Reading a nanobody interface on a pear ubiquitin hydrolase, edit by edit

The target here is ubiquitin C-terminal hydrolase 12-like isoform X1 from the pear Pyrus x bretschneideri, possibly only one domain of it. The binder is a nanobody of 114 residues. Everything below, poses and outcomes alike, is a structure prediction model's opinion of the interface, and nothing was measured in a lab. Each design was compared with the best one so far, which I'll call the reference. An edit predicted to improve binding was kept, and any other was dropped. Residues are numbered straight along each chain, not by an antibody scheme.

Target sequence: MACYPFQQNGFSTSYSDSPPTHYTLKIRSFSLLTKNLEDEYESGEFEAGGYKWKLVLYPNGNKKKNVEGHISVYLEMVRAESLQNGCEVYVDFRFFLLDQNKGMFLVIQDANKKEKCFHAMMRYSGFDKLITLTSFTNPSNGYVIDDNCVIGAEVFVCKERSWQRRVSLEDQG
Starting nanobody: QVQLVETGGGLVQPGGSLRLSCTASGFTSKIDFVTWYRQAPGKQRELVAVIFFGSGRTNYTDSVRGRFTISRDNTKNMVYLQMNSLKPEDTAVYYCNVDIDGSWGQGTQVTVSS

Predicted starting complex, target first:
């Protein structure tokens, strides 16, 4: 069922001679992730812009979004539900795929360059169809070599908003 | 797991040279790339140089291109940053990082002052 007001995610690609500033996730047995129907794979935490983040990957596509034949990748804000009510964090982020043959990264980001809002009710943002499995696993593209691949991220907090807030909320454990 | 040790920092006059070393120990898996970063007080950490182990390709931030050279010695499992024509704005703590996994060493201080 198509979500009419939402088109397929638009992204732009470019190349970088430099690694991402914040984080890379090294996956050493990529074929194992795709052989089993494991829905998602989570990275460790990393810090950027005063917040903690994770990468969340669906090596066979995010089935909740009816994605197949692609890798889905999302940025998750760790413990976003602990943000004060009404707090919004606006983020510019990019994903990186290491081309191990050429020693450069394919950089993937939103085509419209729009900042993405994170808040207590919106913990994830990313790309349902980051790259096809066919392209990702083709040895001539350099992303998967000897069953190893590297996926990275840069995360830039552009602004923070906390409207209508006059009294700090207590931390809710 | 992996421990990174940066050495070779010091005090040097403008126009001088230093060579930094990054020694990785405890490393049991393939290295994809090594980076040098630097951080001046009150500033964000910035990329200085990268070397990719698979291709041998190198890259530099514009402010150091032509003055700094990153290299590796496979026989000693070491990565170097040769810094020539040093300027006061190169003053910073320099860090090396392997595959950027979110952990950082203590770094080595480079101070360029007359």

The starting design sat on the target with all three CDR loops. In CDR1, D32 formed a salt bridge with the target's K26, and F33 lay against P19 and F105. In CDR2, F52 covered L98, G103 and F105, R57 paired with D17, and N59 hydrogen-bonded to S18. In CDR3, D99 made a salt bridge to K26, while I100 rested on P19 and hydrogen-bonded to T24 through its backbone. So the target offered a greasy patch (P19, L98, F105) with charged residues around it.

The first edit was I31Y, in CDR1, where I31 only grazed the target's K26. With Y31 in place, the binder was predicted to underperform the reference. The model gave no trustworthy placement for the tyrosine, so the contacts don't explain the loss.

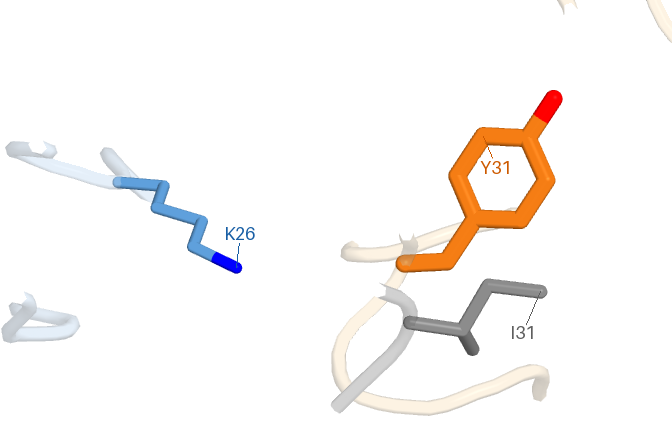
Close-up of I31Y beside the target's K26 (blue), with the old side chain in gray and the new one in orange. Each close-up shows one of several predicted models, with close polar atoms joined by dashes; a bond that most other predictions lack is treated as absent in the text.

Next came F33L, also in CDR1, replacing the phenylalanine that lay against P19 and F105. In terms of binding, this was predicted to be a large step backward from the reference. L33 had no reliable pose. Leucine is greasy too, but it is smaller and lacks the flat ring, so it probably covered the patch less well.

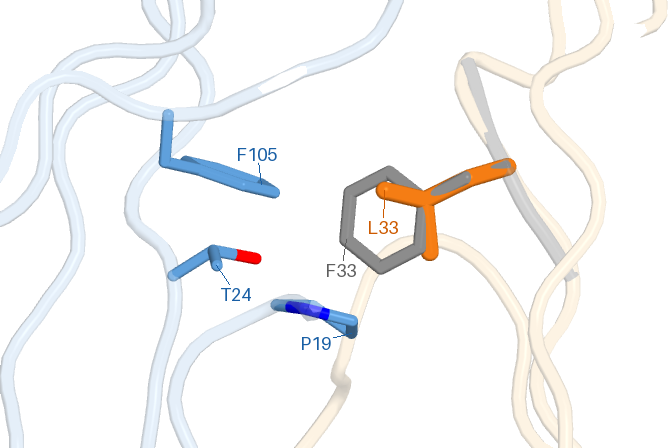
Close-up of F33L laid onto the earlier design's pose, with target residues P19, T24 and F105.

The third design joined F33H with D101F. F33 was still on P19 and F105, while D101, in CDR3, just brushed Y23 and T24. Relative to the reference, the pair was predicted to bind much worse. Neither new side chain was placed with confidence. Histidine is more polar than phenylalanine, which may have hurt on a greasy patch, but the two edits can't be separated here.

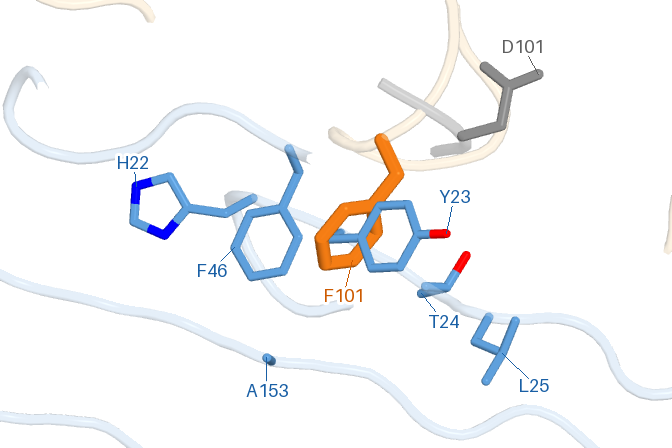
Close-up of D101F laid onto the earlier design's pose, with target residues H22, Y23, T24, L25, F46 and A153.

N59D changed a CDR2 residue that touched D17 and hydrogen-bonded to S18. With it, the predicted affinity of the binder for the target fell sharply. D59 had no dependable pose, but an acid placed near the target's acidic D17 would probably be repelled.

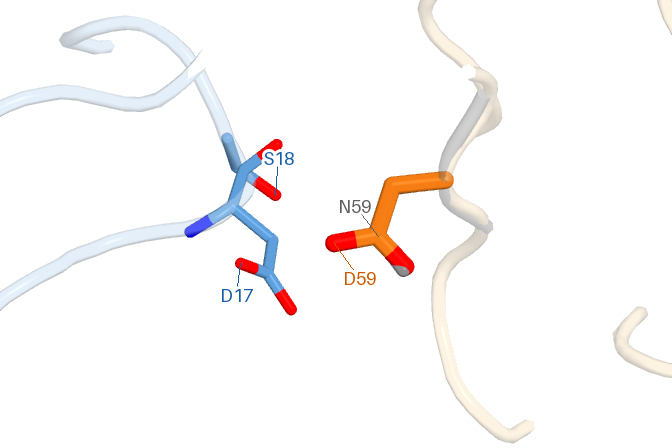
Close-up of N59D laid onto the earlier design's pose, with target residues D17 and S18.

I31L went back to the CDR1 position that skimmed K26. With leucine there, the binder was predicted to underperform the reference. L31 was not placed reliably, and since leucine and isoleucine are so alike in size and polarity, the contacts offer no reason.

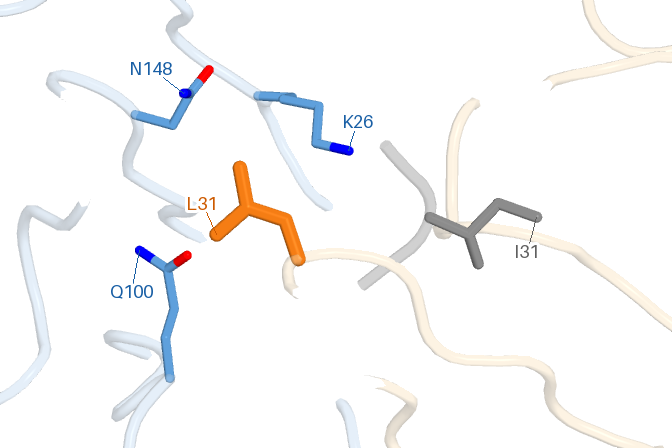
Close-up of I31L laid onto the earlier design's pose, with target residues K26, Q100 and N148.

F33K put a charged chain where the phenylalanine met P19 and F105. In terms of binding, it was predicted to be far behind the reference. K33 had no settled position. Burying a charge against greasy residues is costly, which is the likely reason.

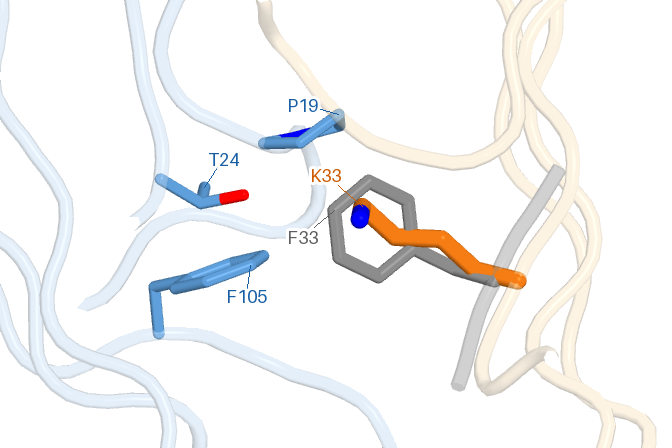
Close-up of F33K laid onto the earlier design's pose, with target residues P19, T24 and F105.

R57G removed a CDR2 arginine that lay along D17, formed a salt bridge with it and hydrogen-bonded to the backbone of G103. Relative to the reference, this design was predicted to bind much worse. The model was unsure of the pose around G57, but glycine has no side chain to replace any of those contacts, and that probably accounts for the drop.

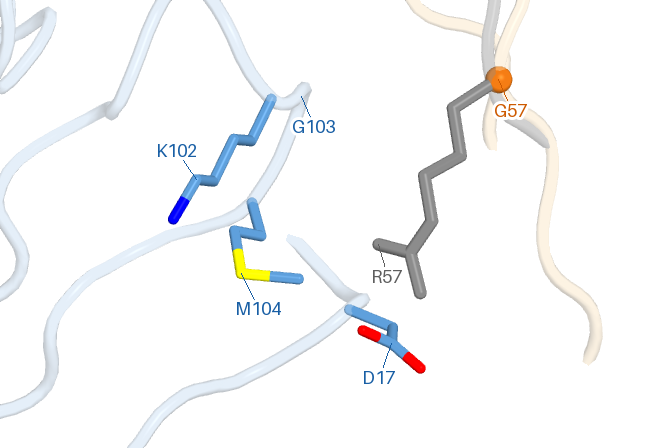
Close-up of R57G laid onto the earlier design's pose, with target residues D17, K102, G103 and M104.

S55A was a small change in CDR2, where S55 made only passing contact with Q100, N101, K102 and G103. With alanine, the predicted affinity for the target rose, and S55A was carried forward. A55 now sat against K102. Serine's hydroxyl had no hydrogen bond to the target, so losing it probably cost little and left a less polar surface.

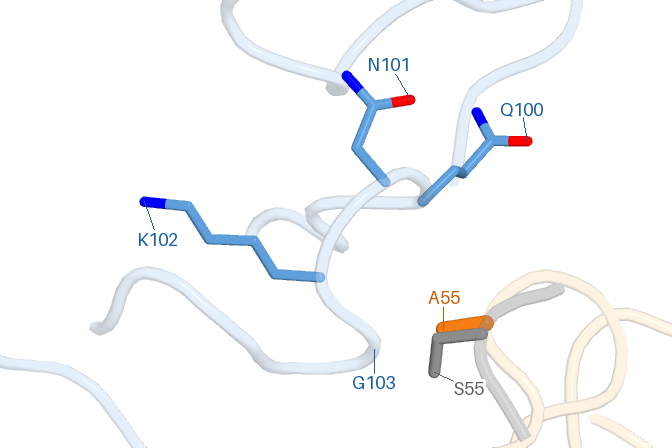
Close-up of S55A, with target residues Q100, N101, K102 and G103.

I31L then returned alongside D32N. I31 still grazed K26, while D32 held its salt bridge to K26 and touched L98. With both edits in place, the binder was predicted to underperform the reference by a wide margin. Neither residue was placed confidently. Asparagine carries no charge to pair with K26, so D32N may have added to the harm, but I31L had already looked unfavorable alone and the shares are unknown.

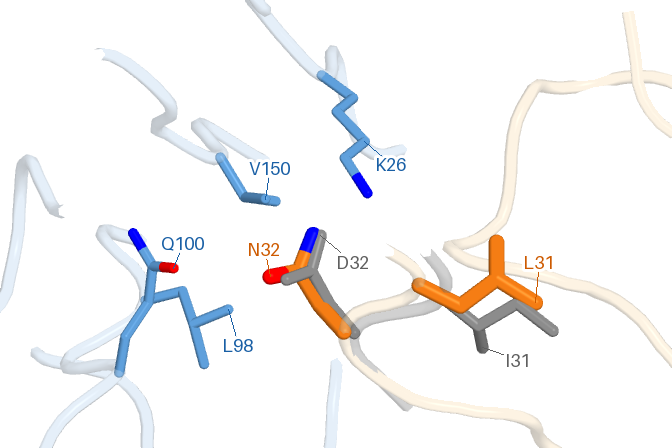
Close-up of I31L/D32N, with target residues K26, L98, Q100 and V150.

F33I tried another greasy side chain against P19 and F105. In terms of binding, it was predicted to be a step backward from the reference. I33 kept F105 but lost P19, and D32 lost its contact with L98. Isoleucine is smaller than phenylalanine and has no ring, so it probably filled the patch less fully.

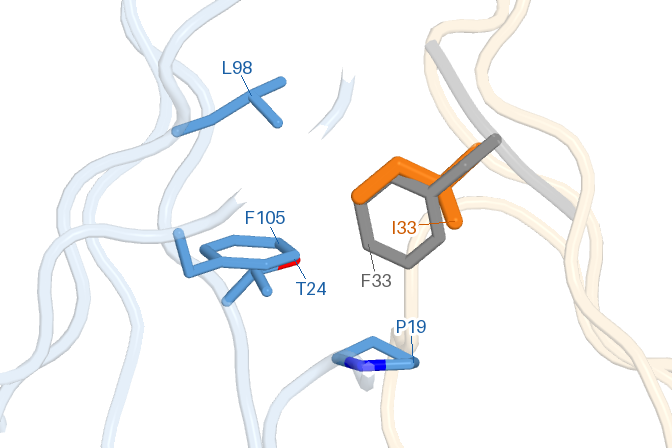
Close-up of F33I, with target residues P19, T24, L98 and F105.

I100M altered the CDR3 residue that lay against P19 and Y23 and made two backbone hydrogen bonds to T24. Relative to the reference, this design was predicted to bind better, so I100M joined S55A. M100 reached H22 and Y23 and kept one of the T24 hydrogen bonds, while F33 gained contact with T24. Methionine's longer, flexible chain probably suited this stretch.

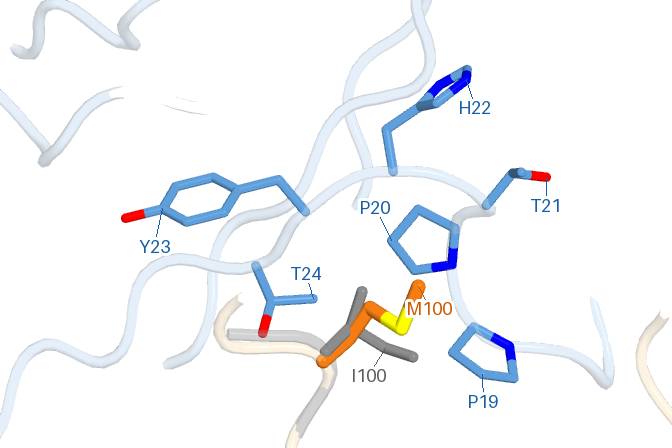
Close-up of I100M, with target residues P19, P20, T21, H22, Y23 and T24.

F33S put a small polar residue where F33 now touched P19, T24 and F105. With it, the predicted affinity for the target fell a long way. S33 had no firm pose, and it is probably too small and too polar to cover that patch.

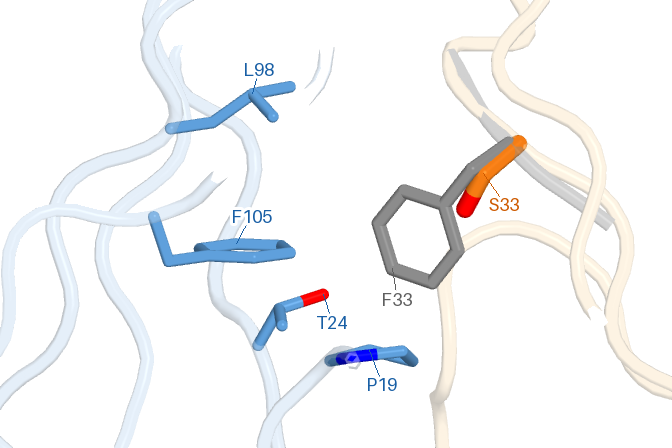
Close-up of F33S laid onto the earlier design's pose, with target residues P19, T24, L98 and F105.

F33Y kept the ring and added a hydroxyl, at the same spot against P19, T24 and F105. With tyrosine, the binder was predicted to underperform the reference badly. Yet Y33 still covered P19 and F105 and even gained a hydrogen bond to T24, so the contacts don't explain the size of the loss.

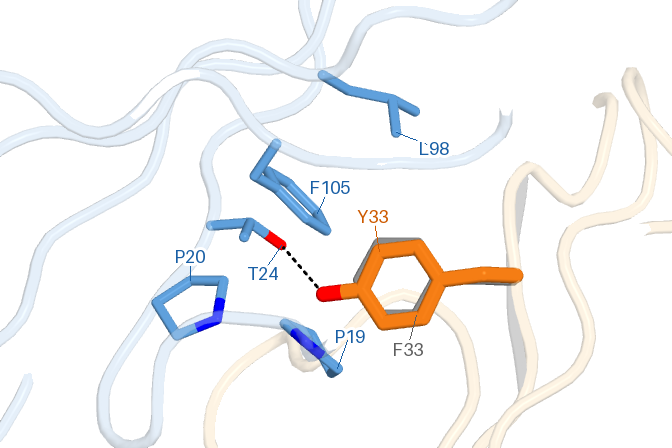
Close-up of F33Y, with target residues P19, P20, T24, L98 and F105.

A55S reversed the earlier CDR2 change, at a residue now resting on K102. In terms of binding, it was predicted to be a step backward from the reference. S55 returned to glancing contact, K30 lost a hydrogen bond to Q100, and R57 no longer lay against D17. This agrees with the earlier result: the extra hydroxyl seems to bring nothing here.

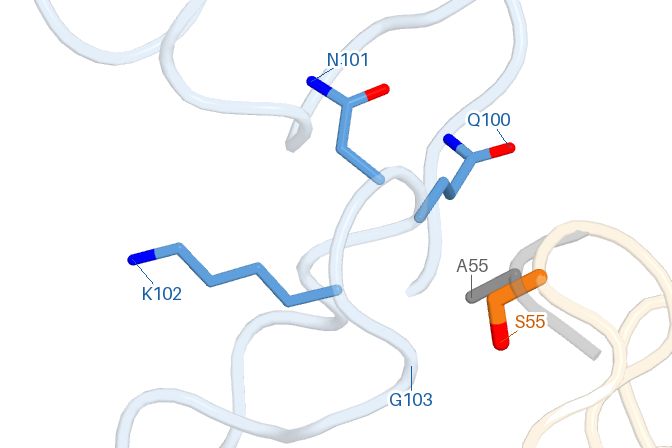
Close-up of A55S, with target residues Q100, N101, K102 and G103.

D32F replaced the CDR1 acid that paired with K26 and touched L98 and V150. Relative to the reference, it was predicted to bind better, and it was kept. The salt bridge was gone, but F32 spread over K26, R28, L98, Q100, N148 and V150. The broad aromatic surface probably more than made up for the lost charge pair.

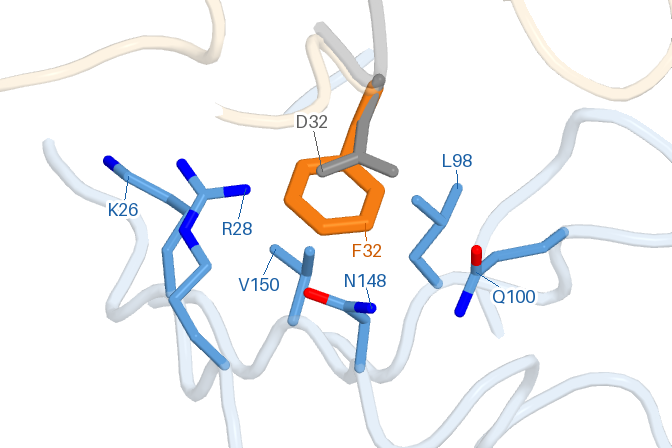
Close-up of D32F, with target residues K26, R28, L98, Q100, N148 and V150.

K30R swapped one basic residue for another in CDR1, where K30 hydrogen-bonded to R28 through its backbone and to Q100, and touched N148. With arginine, the predicted affinity stayed about where it was. R30 kept those contacts and added a salt bridge to D146, which apparently earned little. The reference kept K30.

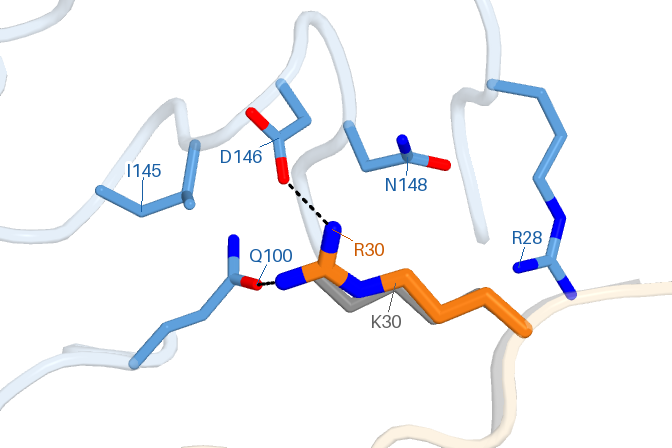
Close-up of K30R, with target residues R28, Q100, I145, D146 and N148.

N59K placed a positive charge where N59 lay against D17. With it, the binder was predicted to roughly match the reference, so N59 stayed. K59 formed a salt bridge with D17, but R57 lost its own, so one charge pair probably just replaced another.

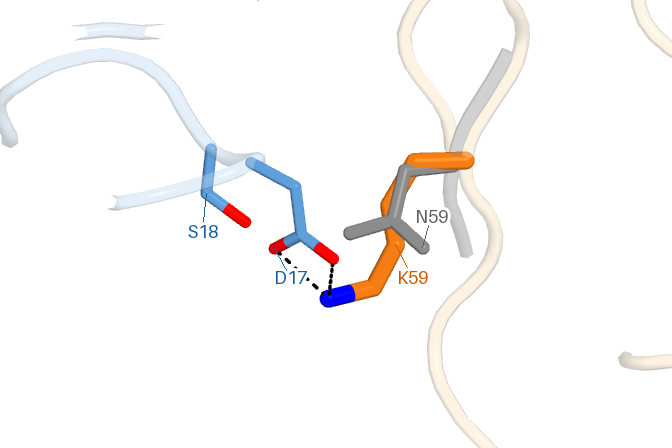
Close-up of N59K, with target residues D17 and S18.

The last design paired F53S with G54R, both in CDR2. F53 had no steady contact with the target, and G54 only skimmed Q100. In terms of binding, the pair was predicted to be an improvement over the reference, and both edits were kept. S53 still made no steady contact, while R54 lay against Q100 and I145 and hydrogen-bonded to N101. D99 also gained a salt bridge to R28. The long arginine is the likelier source of the gain, but the edits were never tried apart.

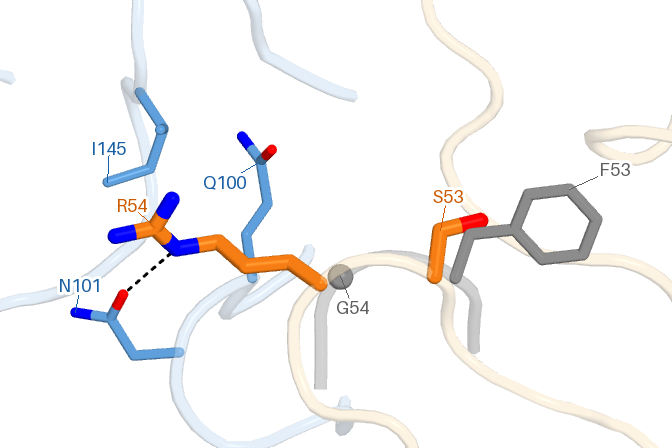
Close-up of F53S/G54R, with target residues Q100, N101 and I145.

That last design was the overall best, carrying D32F, F53S, G54R, S55A and I100M, and it was predicted to bind far better than the start.

Final nanobody: QVQLVETGGGLVQPGGSLRLSCTASGFTSKIFFVTWYRQAPGKQRELVAVIFSRAGRTNYTDSVRGRFTISRDNTKNMVYLQMNSLKPEDTAVYYCNVDMDGSWGQGTQVTVSS

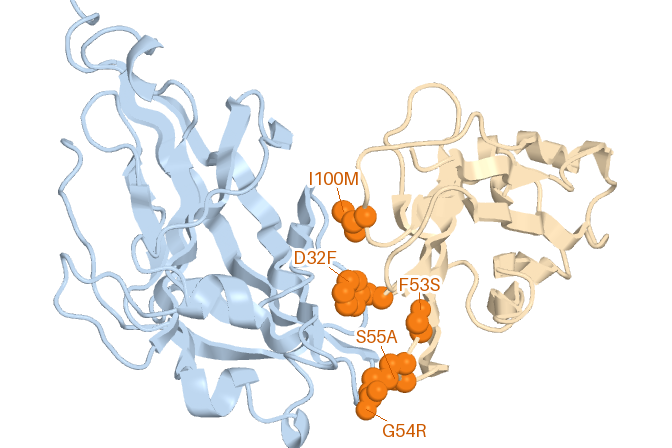
The whole final complex, with the target in pale blue, the binder in pale orange and the side chains that differ from the start as orange spheres.

So what does this target want from a binder? The predictions favor a phenylalanine at position 33, against P19 and F105. Leucine, isoleucine, lysine, serine and tyrosine all looked worse there, as did histidine in a double edit, so both greasiness and the ring seem to matter, and even an added hydroxyl was penalized. Position 32 favors a broad aromatic over K26, L98 and V150, and position 100 favors a flexible, greasy methionine along H22 and Y23. Near D17, the predictions favor keeping R57. Position 59 tolerated asparagine or lysine, but an acid there is best avoided. Position 55 favors small, nonpolar alanine over serine. An arginine at 54 looks useful for reaching Q100, N101 and I145, though its share of the gain is unproven. Position 30 accepts either lysine or arginine, and I31 is best left alone, for reasons the contacts don't show.